# Designing a minibinder against prefoldin subunit 1

The starting design was a 71-residue minibinder with two helices, laid along the helices of prefoldin subunit 1 from leotiomyceta. All structures and binding effects described here came from computation rather than measurement.

Target sequence: MAIPNAALQKLLEEVETQAVISQQKITQTQAELNAKRRDARLNHLTSNELKSLSKDTNVYEGVGKMFVAVPVSTLNKRLESESNTLNKEIAEWEKKLHYQETTFKNSRQHIEKILQTGSRP

Starting design: SNMSLEELILMLRSLIFELIALLRQLIREVNENAGDEEKVRKIFKKYAKKAKKIFDKIAEVREEIRRKMSQ

This is the structural model for those sequences.
């Protein structure tokens, strides 16, 4: 059985398109997750440092060119909110990767079917 | 394994380019043997086996990336 050269070129284009889409989505996810995990790690370290202080203790935080006194209780609430937001965003990126896996699986099945068809007597 | 997420993404990229190169080689061999149906069938069979190996490696790397992103 003969497969037209145009069909083989279309198959190559499909693989090239999947490569670009996959790399783009994973690169976006890597950048986002690295930044979010860095922030989560700093959040955790800051929370641990604050555990030794009373809730009414003030710490100074840089805001632009100034330092502002912030109660530990306010910082703890902000750190908890930031952690929740980070976890939500990480979960959304994981959903995007799952969708990409399904798309890759379908593309793989298509390519393998063409190769199997070409190998049949 | 102990590969970082960045290393896994580079490995995935390399495997996908390997697949592209394999398909280009397939097209080339098919064109070189146009008219010989039995030889063309054997070429497709050879490349289907090679493509399956690359696809299996890609699936393993994608699963490892997924695990690291869900930590």
């Amino acid at each position: 059985m003969a497969i037209p050269n145009a069909a083989l070129q279309k198959l190559l284009e499909e693989v090239e398109t999947q490569a670009v889409i996959s790399q783009q989505k994973i690169t976006q996810t890597q950048a986002e997750l690295n930044a979010k995990r860095r922030d989560a790690r700093l959040n955790h370290l800051t929370s641990n440092e604050l555990k030794s202080l009373s809730k009414d203790t003030n710490v100074y935080e840089g805001v632009g060119k100034m330092f502002v006194a912030v109660p530990v209780s306010t910082l703890n609430k902000r750190l908890e909110s930031e952690s929740n937001t980070l976890n939500k965003e990480i979960a959304e990126w994981e959903k995007k990767l799952h969708y990409q896996e399904t798309t890759f699986k379908n593309s793989r099945q298509h390519i393998e079917k063409i190769l199997q068809t070409g190998s049949r007597p | 394994s102990n590969m970082s997420l960045e290393e896994l993404i580079l490995m995935l990229r390399s495997l996908i380019f390997e697949l592209i190169a394999l398909l280009r080689q397939l097209i080339r061999e098919v064109n070189e043997n146009a008219g010989d149906e039995e030889k063309v069938r054997k070429i497709f069979k050879k490349y289907a086996k090679k493509a399956k190996k690359i696809f299996d490696k890609i699936a393993e790397v994608r699963e490892e990336i997924r695990r690291k992103m869900s930590q």

The binder's first helix followed the target's N-terminal helix from Leu8 to Gln30, making mostly nonpolar contacts and a salt bridge from binder Arg24 to target Glu16. The second helix lay mainly against the target's C-terminal stretch, from Leu97 to Pro121, and ended near target Leu33 and Arg37. Each round tested one swap on the incumbent, the best design up to that point.

## Round 1: R13L

Binder Arg13, in the first helix, rested against target Gln23. Leucine in its place was strongly disfavored by the calculation. The variant could not be placed reliably on the target, so there were no new contacts to interpret. A purely hydrophobic side chain may be a poor fit for this polar spot.

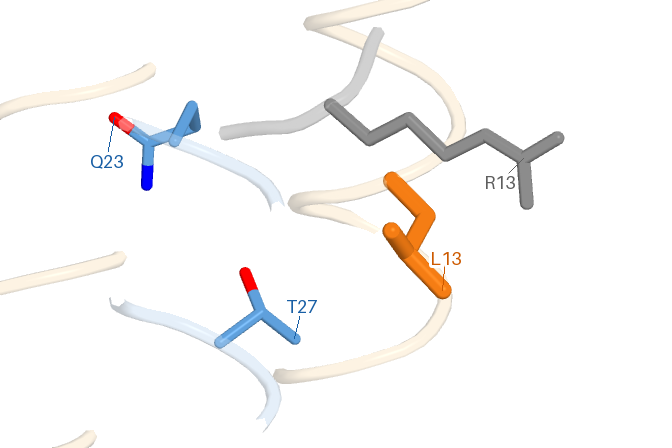
R13L near target Gln23 and Thr27, with the old side chain in gray, the new one in orange and the target's residues in blue. Only one of the repeated predictions is pictured each time, with dashes for its possible hydrogen bonds; the discussion ignores those that don't recur across predictions.

## Round 2: M69K

Near the end of the second helix, binder Met69 lay against target Leu33 and Leu97 and made a backbone hydrogen bond to Arg37. The lysine variant underperformed in silico. Lys69 hydrogen-bonded to target Gln30 but brought its positive charge close to Arg37, and the binder moved, rearranging the first helix's contacts. Lost leucine packing and charge repulsion probably both contributed.

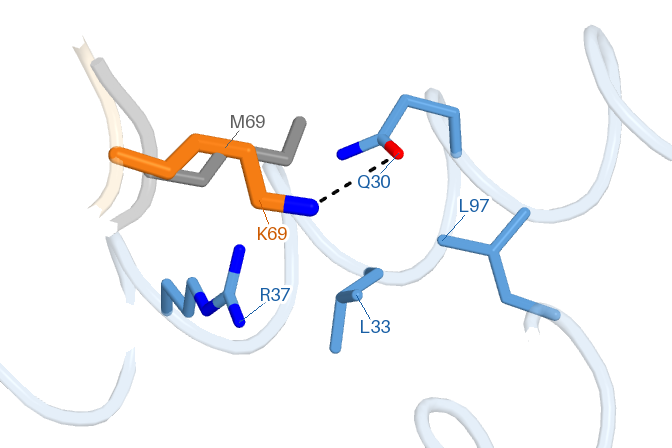
M69K, with the old binder overlaid on the new pose, beside target Gln30, Leu33, Arg37 and Leu97.

## Round 3: R13Y

Tyrosine replaced binder Arg13, the neighbor of target Gln23. The result was inferior by the score. Tyr13 still lay against Gln23, so the contacts did not explain the drop, though both this ring and the earlier leucine made the position more hydrophobic.

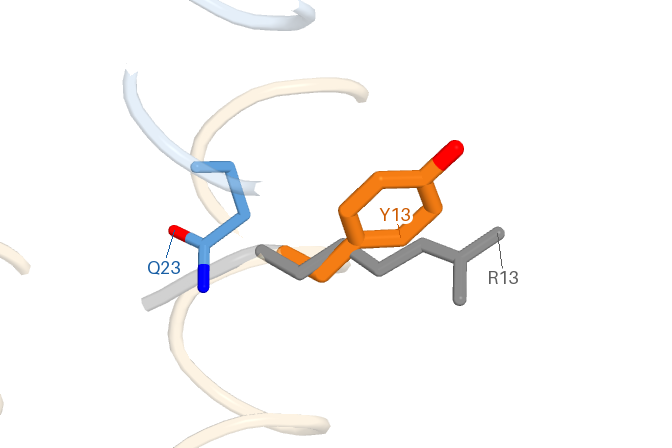
R13Y beside target Gln23.

## Round 4: K68Y

Binder Lys68 reached target Arg37 through a backbone hydrogen bond. Swapping it for tyrosine was predicted to be neutral. Tyr68 only grazed Arg37, and binder Ile9 lost touch with target Gln30, suggesting that neither original contact mattered much.

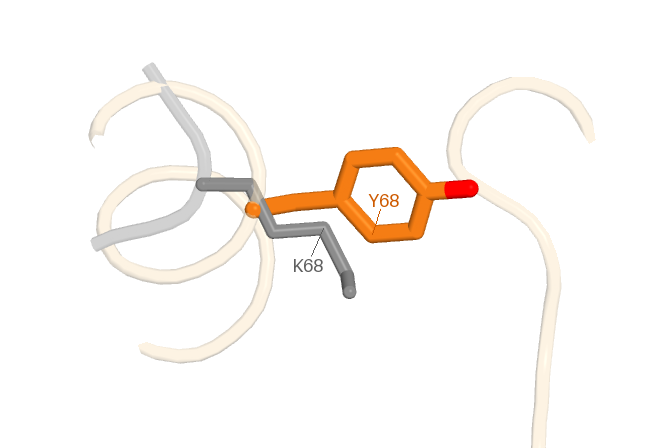
K68Y, with no target residue near enough to be drawn.

## Round 5: F44L

Binder Phe44, in the second helix, sat among target Ile3, Leu8, Leu115, Gly118 and Ser119, where the two ends of the target chain meet. The calculation disfavored leucine here. Leu44 no longer reached Ile3 or Leu115, and the binder settled differently, with its Ile27 leaving target Leu8. The smaller side chain probably could not span this broad hydrophobic patch.

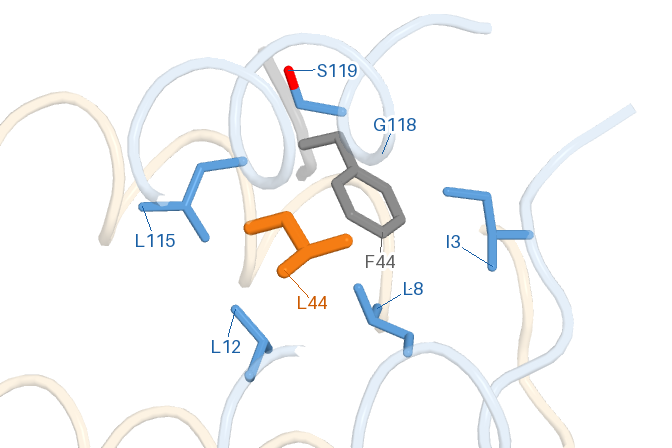
F44L among target Ile3, Leu8, Leu12, Leu115, Gly118 and Ser119.

## Round 6: R62Q

Binder Arg62 bridged the target's helices, hydrogen-bonding to Ser22 and leaning on Phe104. Glutamine performed about equally in silico. Gln62 lost the hydrogen bond and only brushed Phe104, so another long polar side chain could apparently stand in without reproducing those contacts.

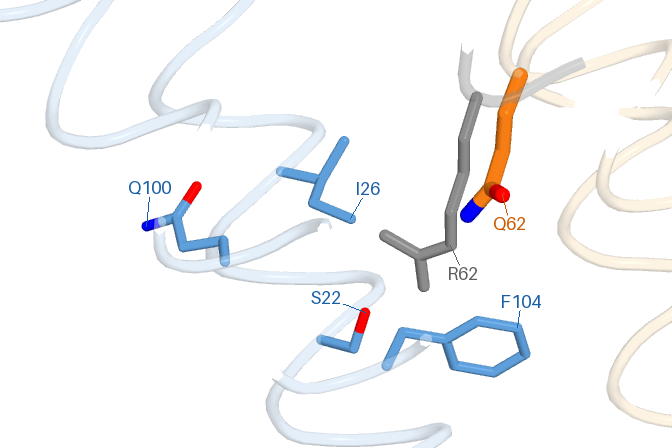
R62Q near target Ser22, Ile26, Gln100 and Phe104.

## Round 7: K68D

This swap reversed the charge of binder Lys68, whose link to target Arg37 was a backbone hydrogen bond. The score did not separate the variant from the incumbent. Asp68 formed no lasting contact, even with Arg37, while binder Ile9 lost target Gln30 and binder Met69 lost target Leu97. Position 68 appeared to be peripheral.

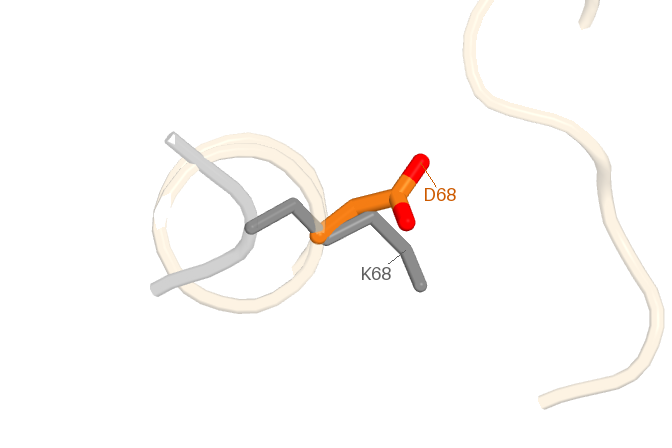
K68D, with no target residue within drawing range.

## Round 8: R62G

Glycine removed the side chain of binder Arg62, which had touched target Ser22 and Phe104. The swap was predicted to be deleterious. Gly62 made no consistent contact, although binder Leu23 picked up target Ile111. Since glutamine had been tolerated with little contact, the cost may have come from glycine's weak helix propensity or from the space it left empty.

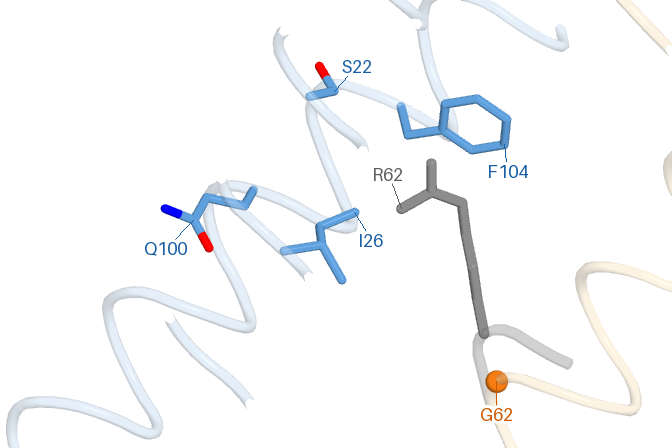
R62G near target Ser22, Ile26, Gln100 and Phe104.

## Round 9: Q71L

The binder's last residue, Gln71, lay beyond the helix and just grazed target Arg37. Leucine was neither favored nor disfavored by the calculation. Leu71 brushed target Arg41 instead, binder Met69 traded target Leu33 for Asn34, and contacts with target Gln30 and Phe104 thinned. The tail probably had no hydrophobic partner within reach.

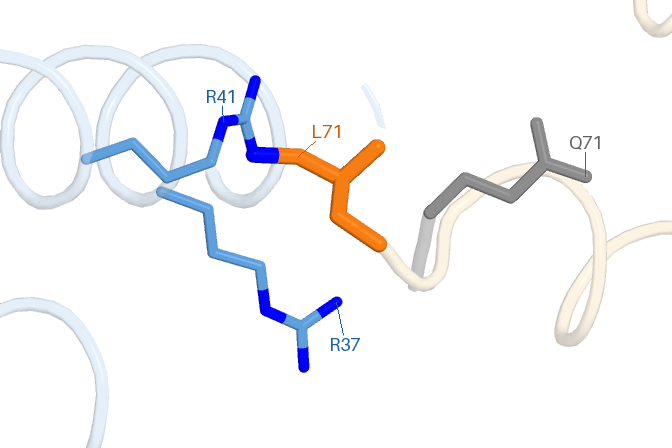
Q71L, with the old binder overlaid on the new pose, near target Arg37 and Arg41.

## Round 10: E63D

Binder Glu63 held its negative charge close to target Glu101. Shortening it to aspartate made no real difference in silico. Asp63 stayed clear of the target, which suggested that any repulsion had been weak.

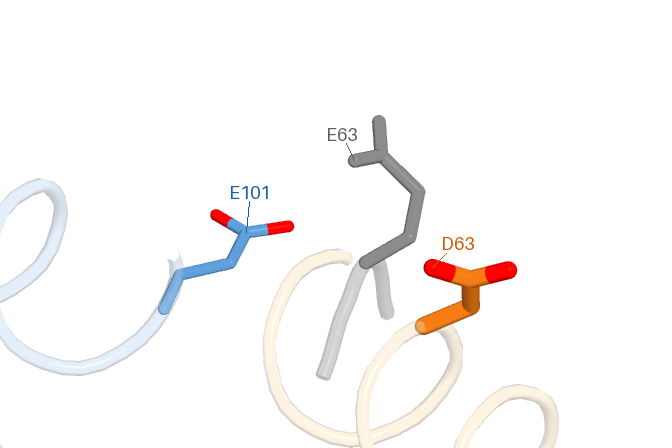
E63D near target Glu101.

## Round 11: R13T

Threonine took the place of binder Arg13 opposite target Gln23. The predicted effect was neutral. Thr13 did not engage the target, but binder Leu12 and Ile16 moved against Gln23, while contacts with target Gln30, Leu33 and Phe104 thinned. Arginine itself thus seemed dispensable, and the position may simply prefer polar side chains to bulky hydrophobic ones.

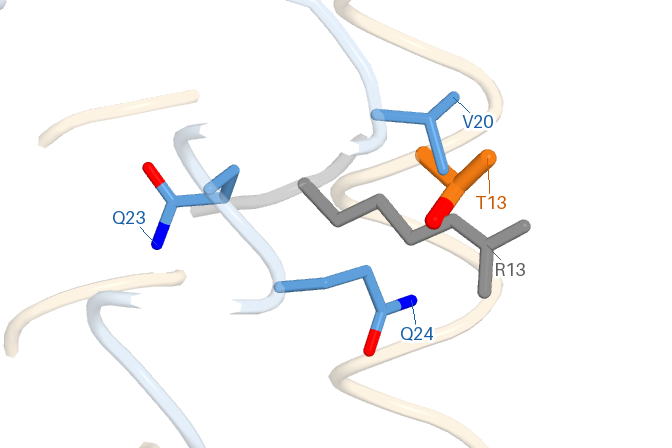
R13T near target Val20, Gln23 and Gln24.

## Round 12: F55M

Binder Phe55, midway along the second helix, lay against target Phe104, Arg108, Ile111 and Glu112, with a backbone hydrogen bond to Arg108. The methionine variant outperformed the incumbent in silico and replaced it.

Met55 kept all of these contacts except Phe104, which binder Ala59 now touched. Binder Arg62 gained a hydrogen bond to the backbone of target Gln100, and binder Ile27 reached target Gln9, although binder Ile9 lost target Gln30. A slimmer, flexible side chain may have let the helix seat more snugly.

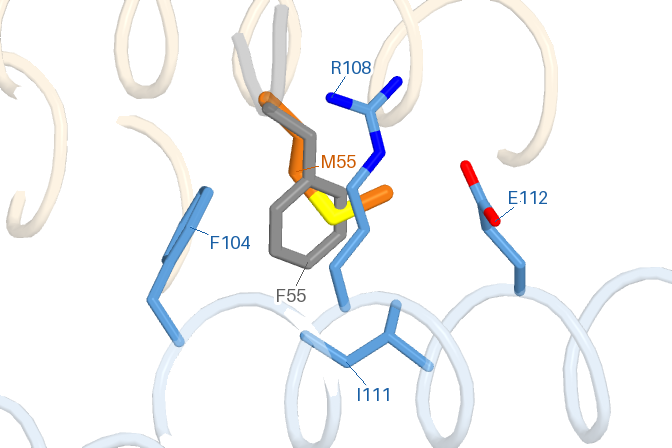
F55M against target Phe104, Arg108, Ile111 and Glu112.

## Round 13: R62I

In the new incumbent, binder Arg62 hydrogen-bonded to target Ser22 and the Gln100 backbone, formed a salt bridge with Glu101 and leaned on Phe104. With isoleucine there, the design was far inferior by the score.

Ile62 touched Glu101 and Phe104 but could make none of the polar bonds. Binder Ala59 also lost target Phe104, and binder Arg66 no longer lay against target Leu97 and Glu101. A branched, nonpolar residue probably suited this partly polar site poorly and disturbed its neighbors. The earlier glutamine result came from the Phe55 design, so the two were not strictly comparable.

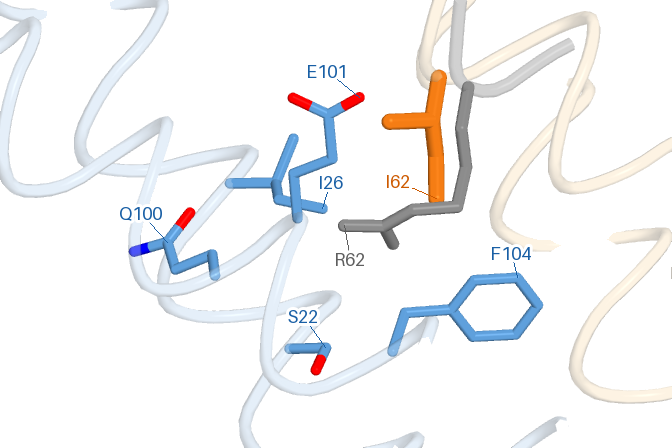
R62I among target Ser22, Ile26, Gln100, Glu101 and Phe104.

## Round 14: L12N

Binder Leu12, in the first helix, made only glancing contact with target Ile26. Asparagine was predicted to be beneficial, and this variant became the incumbent. Asn12 hydrogen-bonded to target Gln23. The gain likely came from exchanging an underused hydrophobic group for an amide that could pair with the target's own.

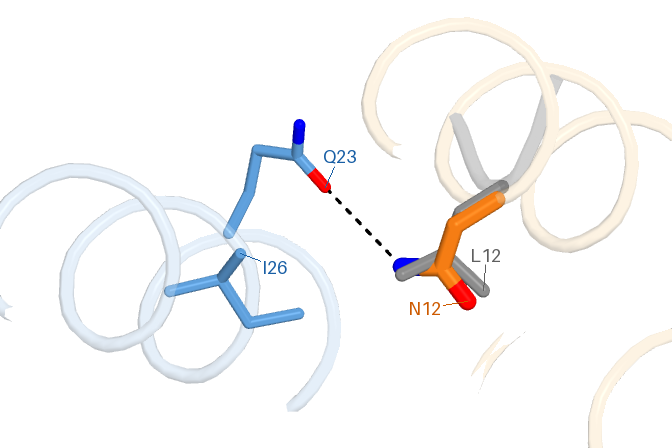
L12N beside target Gln23 and Ile26.

## Round 15: E63K

Binder Glu63, which by now had no persistent contact with the target, was changed to lysine. The calculation rated the two designs alike. Lys63 found no partner either, so charge seemed to count for little at this position.

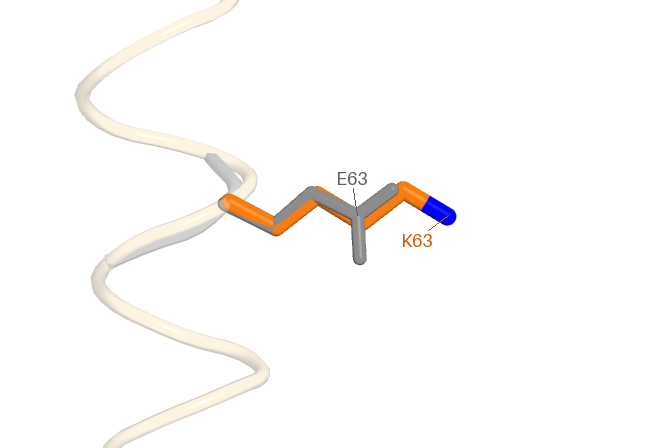
E63K, with no target residue close enough to appear.

## Round 16: I16W

Binder Ile16 rested on the small side chain of target Ala19. Tryptophan proved superior by the score and was carried forward.

Trp16 spread across target Val15, Gln18, Ala19, Ser22 and Phe104 and hydrogen-bonded to Ser22. Binder Asn12 also bonded to Ser22, while binder Leu19 and Ile65 gained contact with target Val15 and Ile26, respectively. The large ring probably filled room that isoleucine had left between the target's helices, and its ring NH could satisfy the serine hydroxyl.

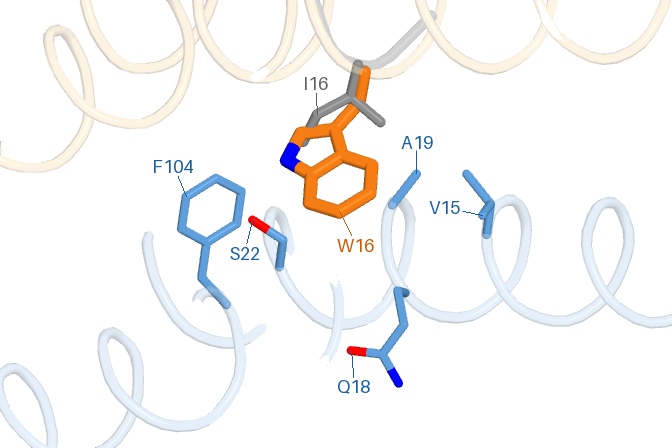
I16W against target Val15, Gln18, Ala19, Ser22 and Phe104.

## Round 17: L23F

Binder Leu23, further along the first helix, touched target Val15. Phenylalanine was predicted to be neutral, and the incumbent stayed. Phe23 reached target Leu11, Ile111 and Leu115, leaving Val15 to binder Ile20. This looked like an even trade between hydrophobic arrangements.

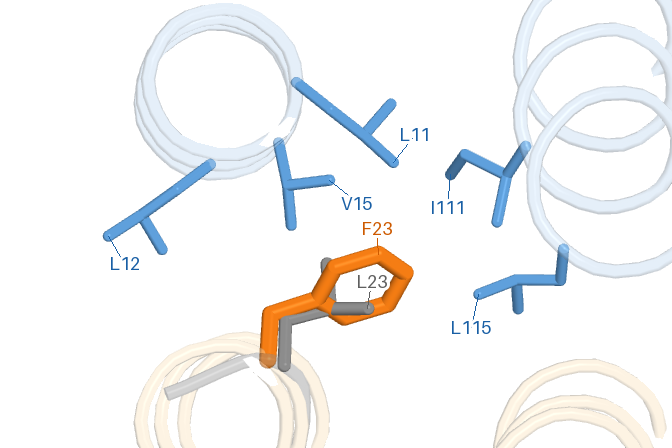
L23F among target Leu11, Leu12, Val15, Ile111 and Leu115.

## The final design

The best design was the one from round 16, carrying F55M + L12N + I16W. It was far superior to the start by the score, and its interface was predicted with confidence.

Final design: SNMSLEELILMNRSLWFELIALLRQLIREVNENAGDEEKVRKIFKKYAKKAKKIMDKIAEVREEIRRKMSQ

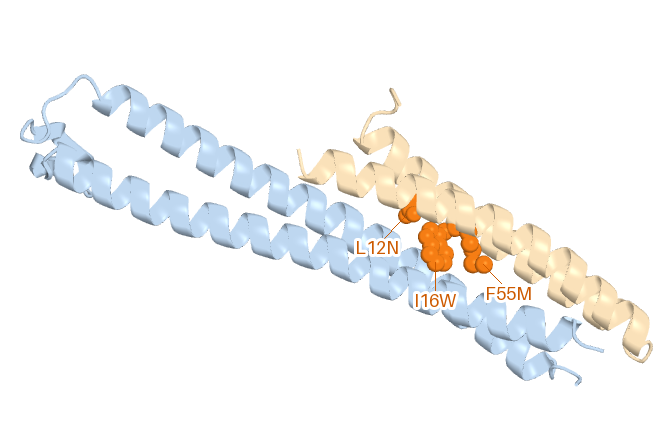
The whole final complex, with the target in pale blue, the binder in pale orange and the side chains that differ from the start as orange spheres.

## What this target wants from a binder

The predictions favored a binder that engaged both target helices with well-fitted nonpolar side chains. That meant tryptophan at binder position 16, between target Ala19, Ser22 and Phe104, and phenylalanine at 44, against target Ile3, Leu8 and Leu115. Methionine was preferred to phenylalanine at 55, beside target Arg108 and Ile111, and to lysine at 69, beside target Leu33 and Leu97. Position 23 accepted leucine or phenylalanine.

Around target Ser22, Gln23 and Glu101, the calculation favored polar partners: asparagine at binder position 12, arginine or threonine at 13, and a long polar side chain at 62, where arginine was retained. Binder Arg24, Asp56 and Arg66 formed modelled salt bridges with target Glu16, Arg108 and Glu101, respectively, but were never varied.

The swaps to avoid, by these predictions, were leucine or tyrosine at binder position 13, glycine or isoleucine at 62, the smaller leucine at 44 and lysine at 69. Positions 63, 68 and 71 tolerated every swap tried and offered no predicted gain.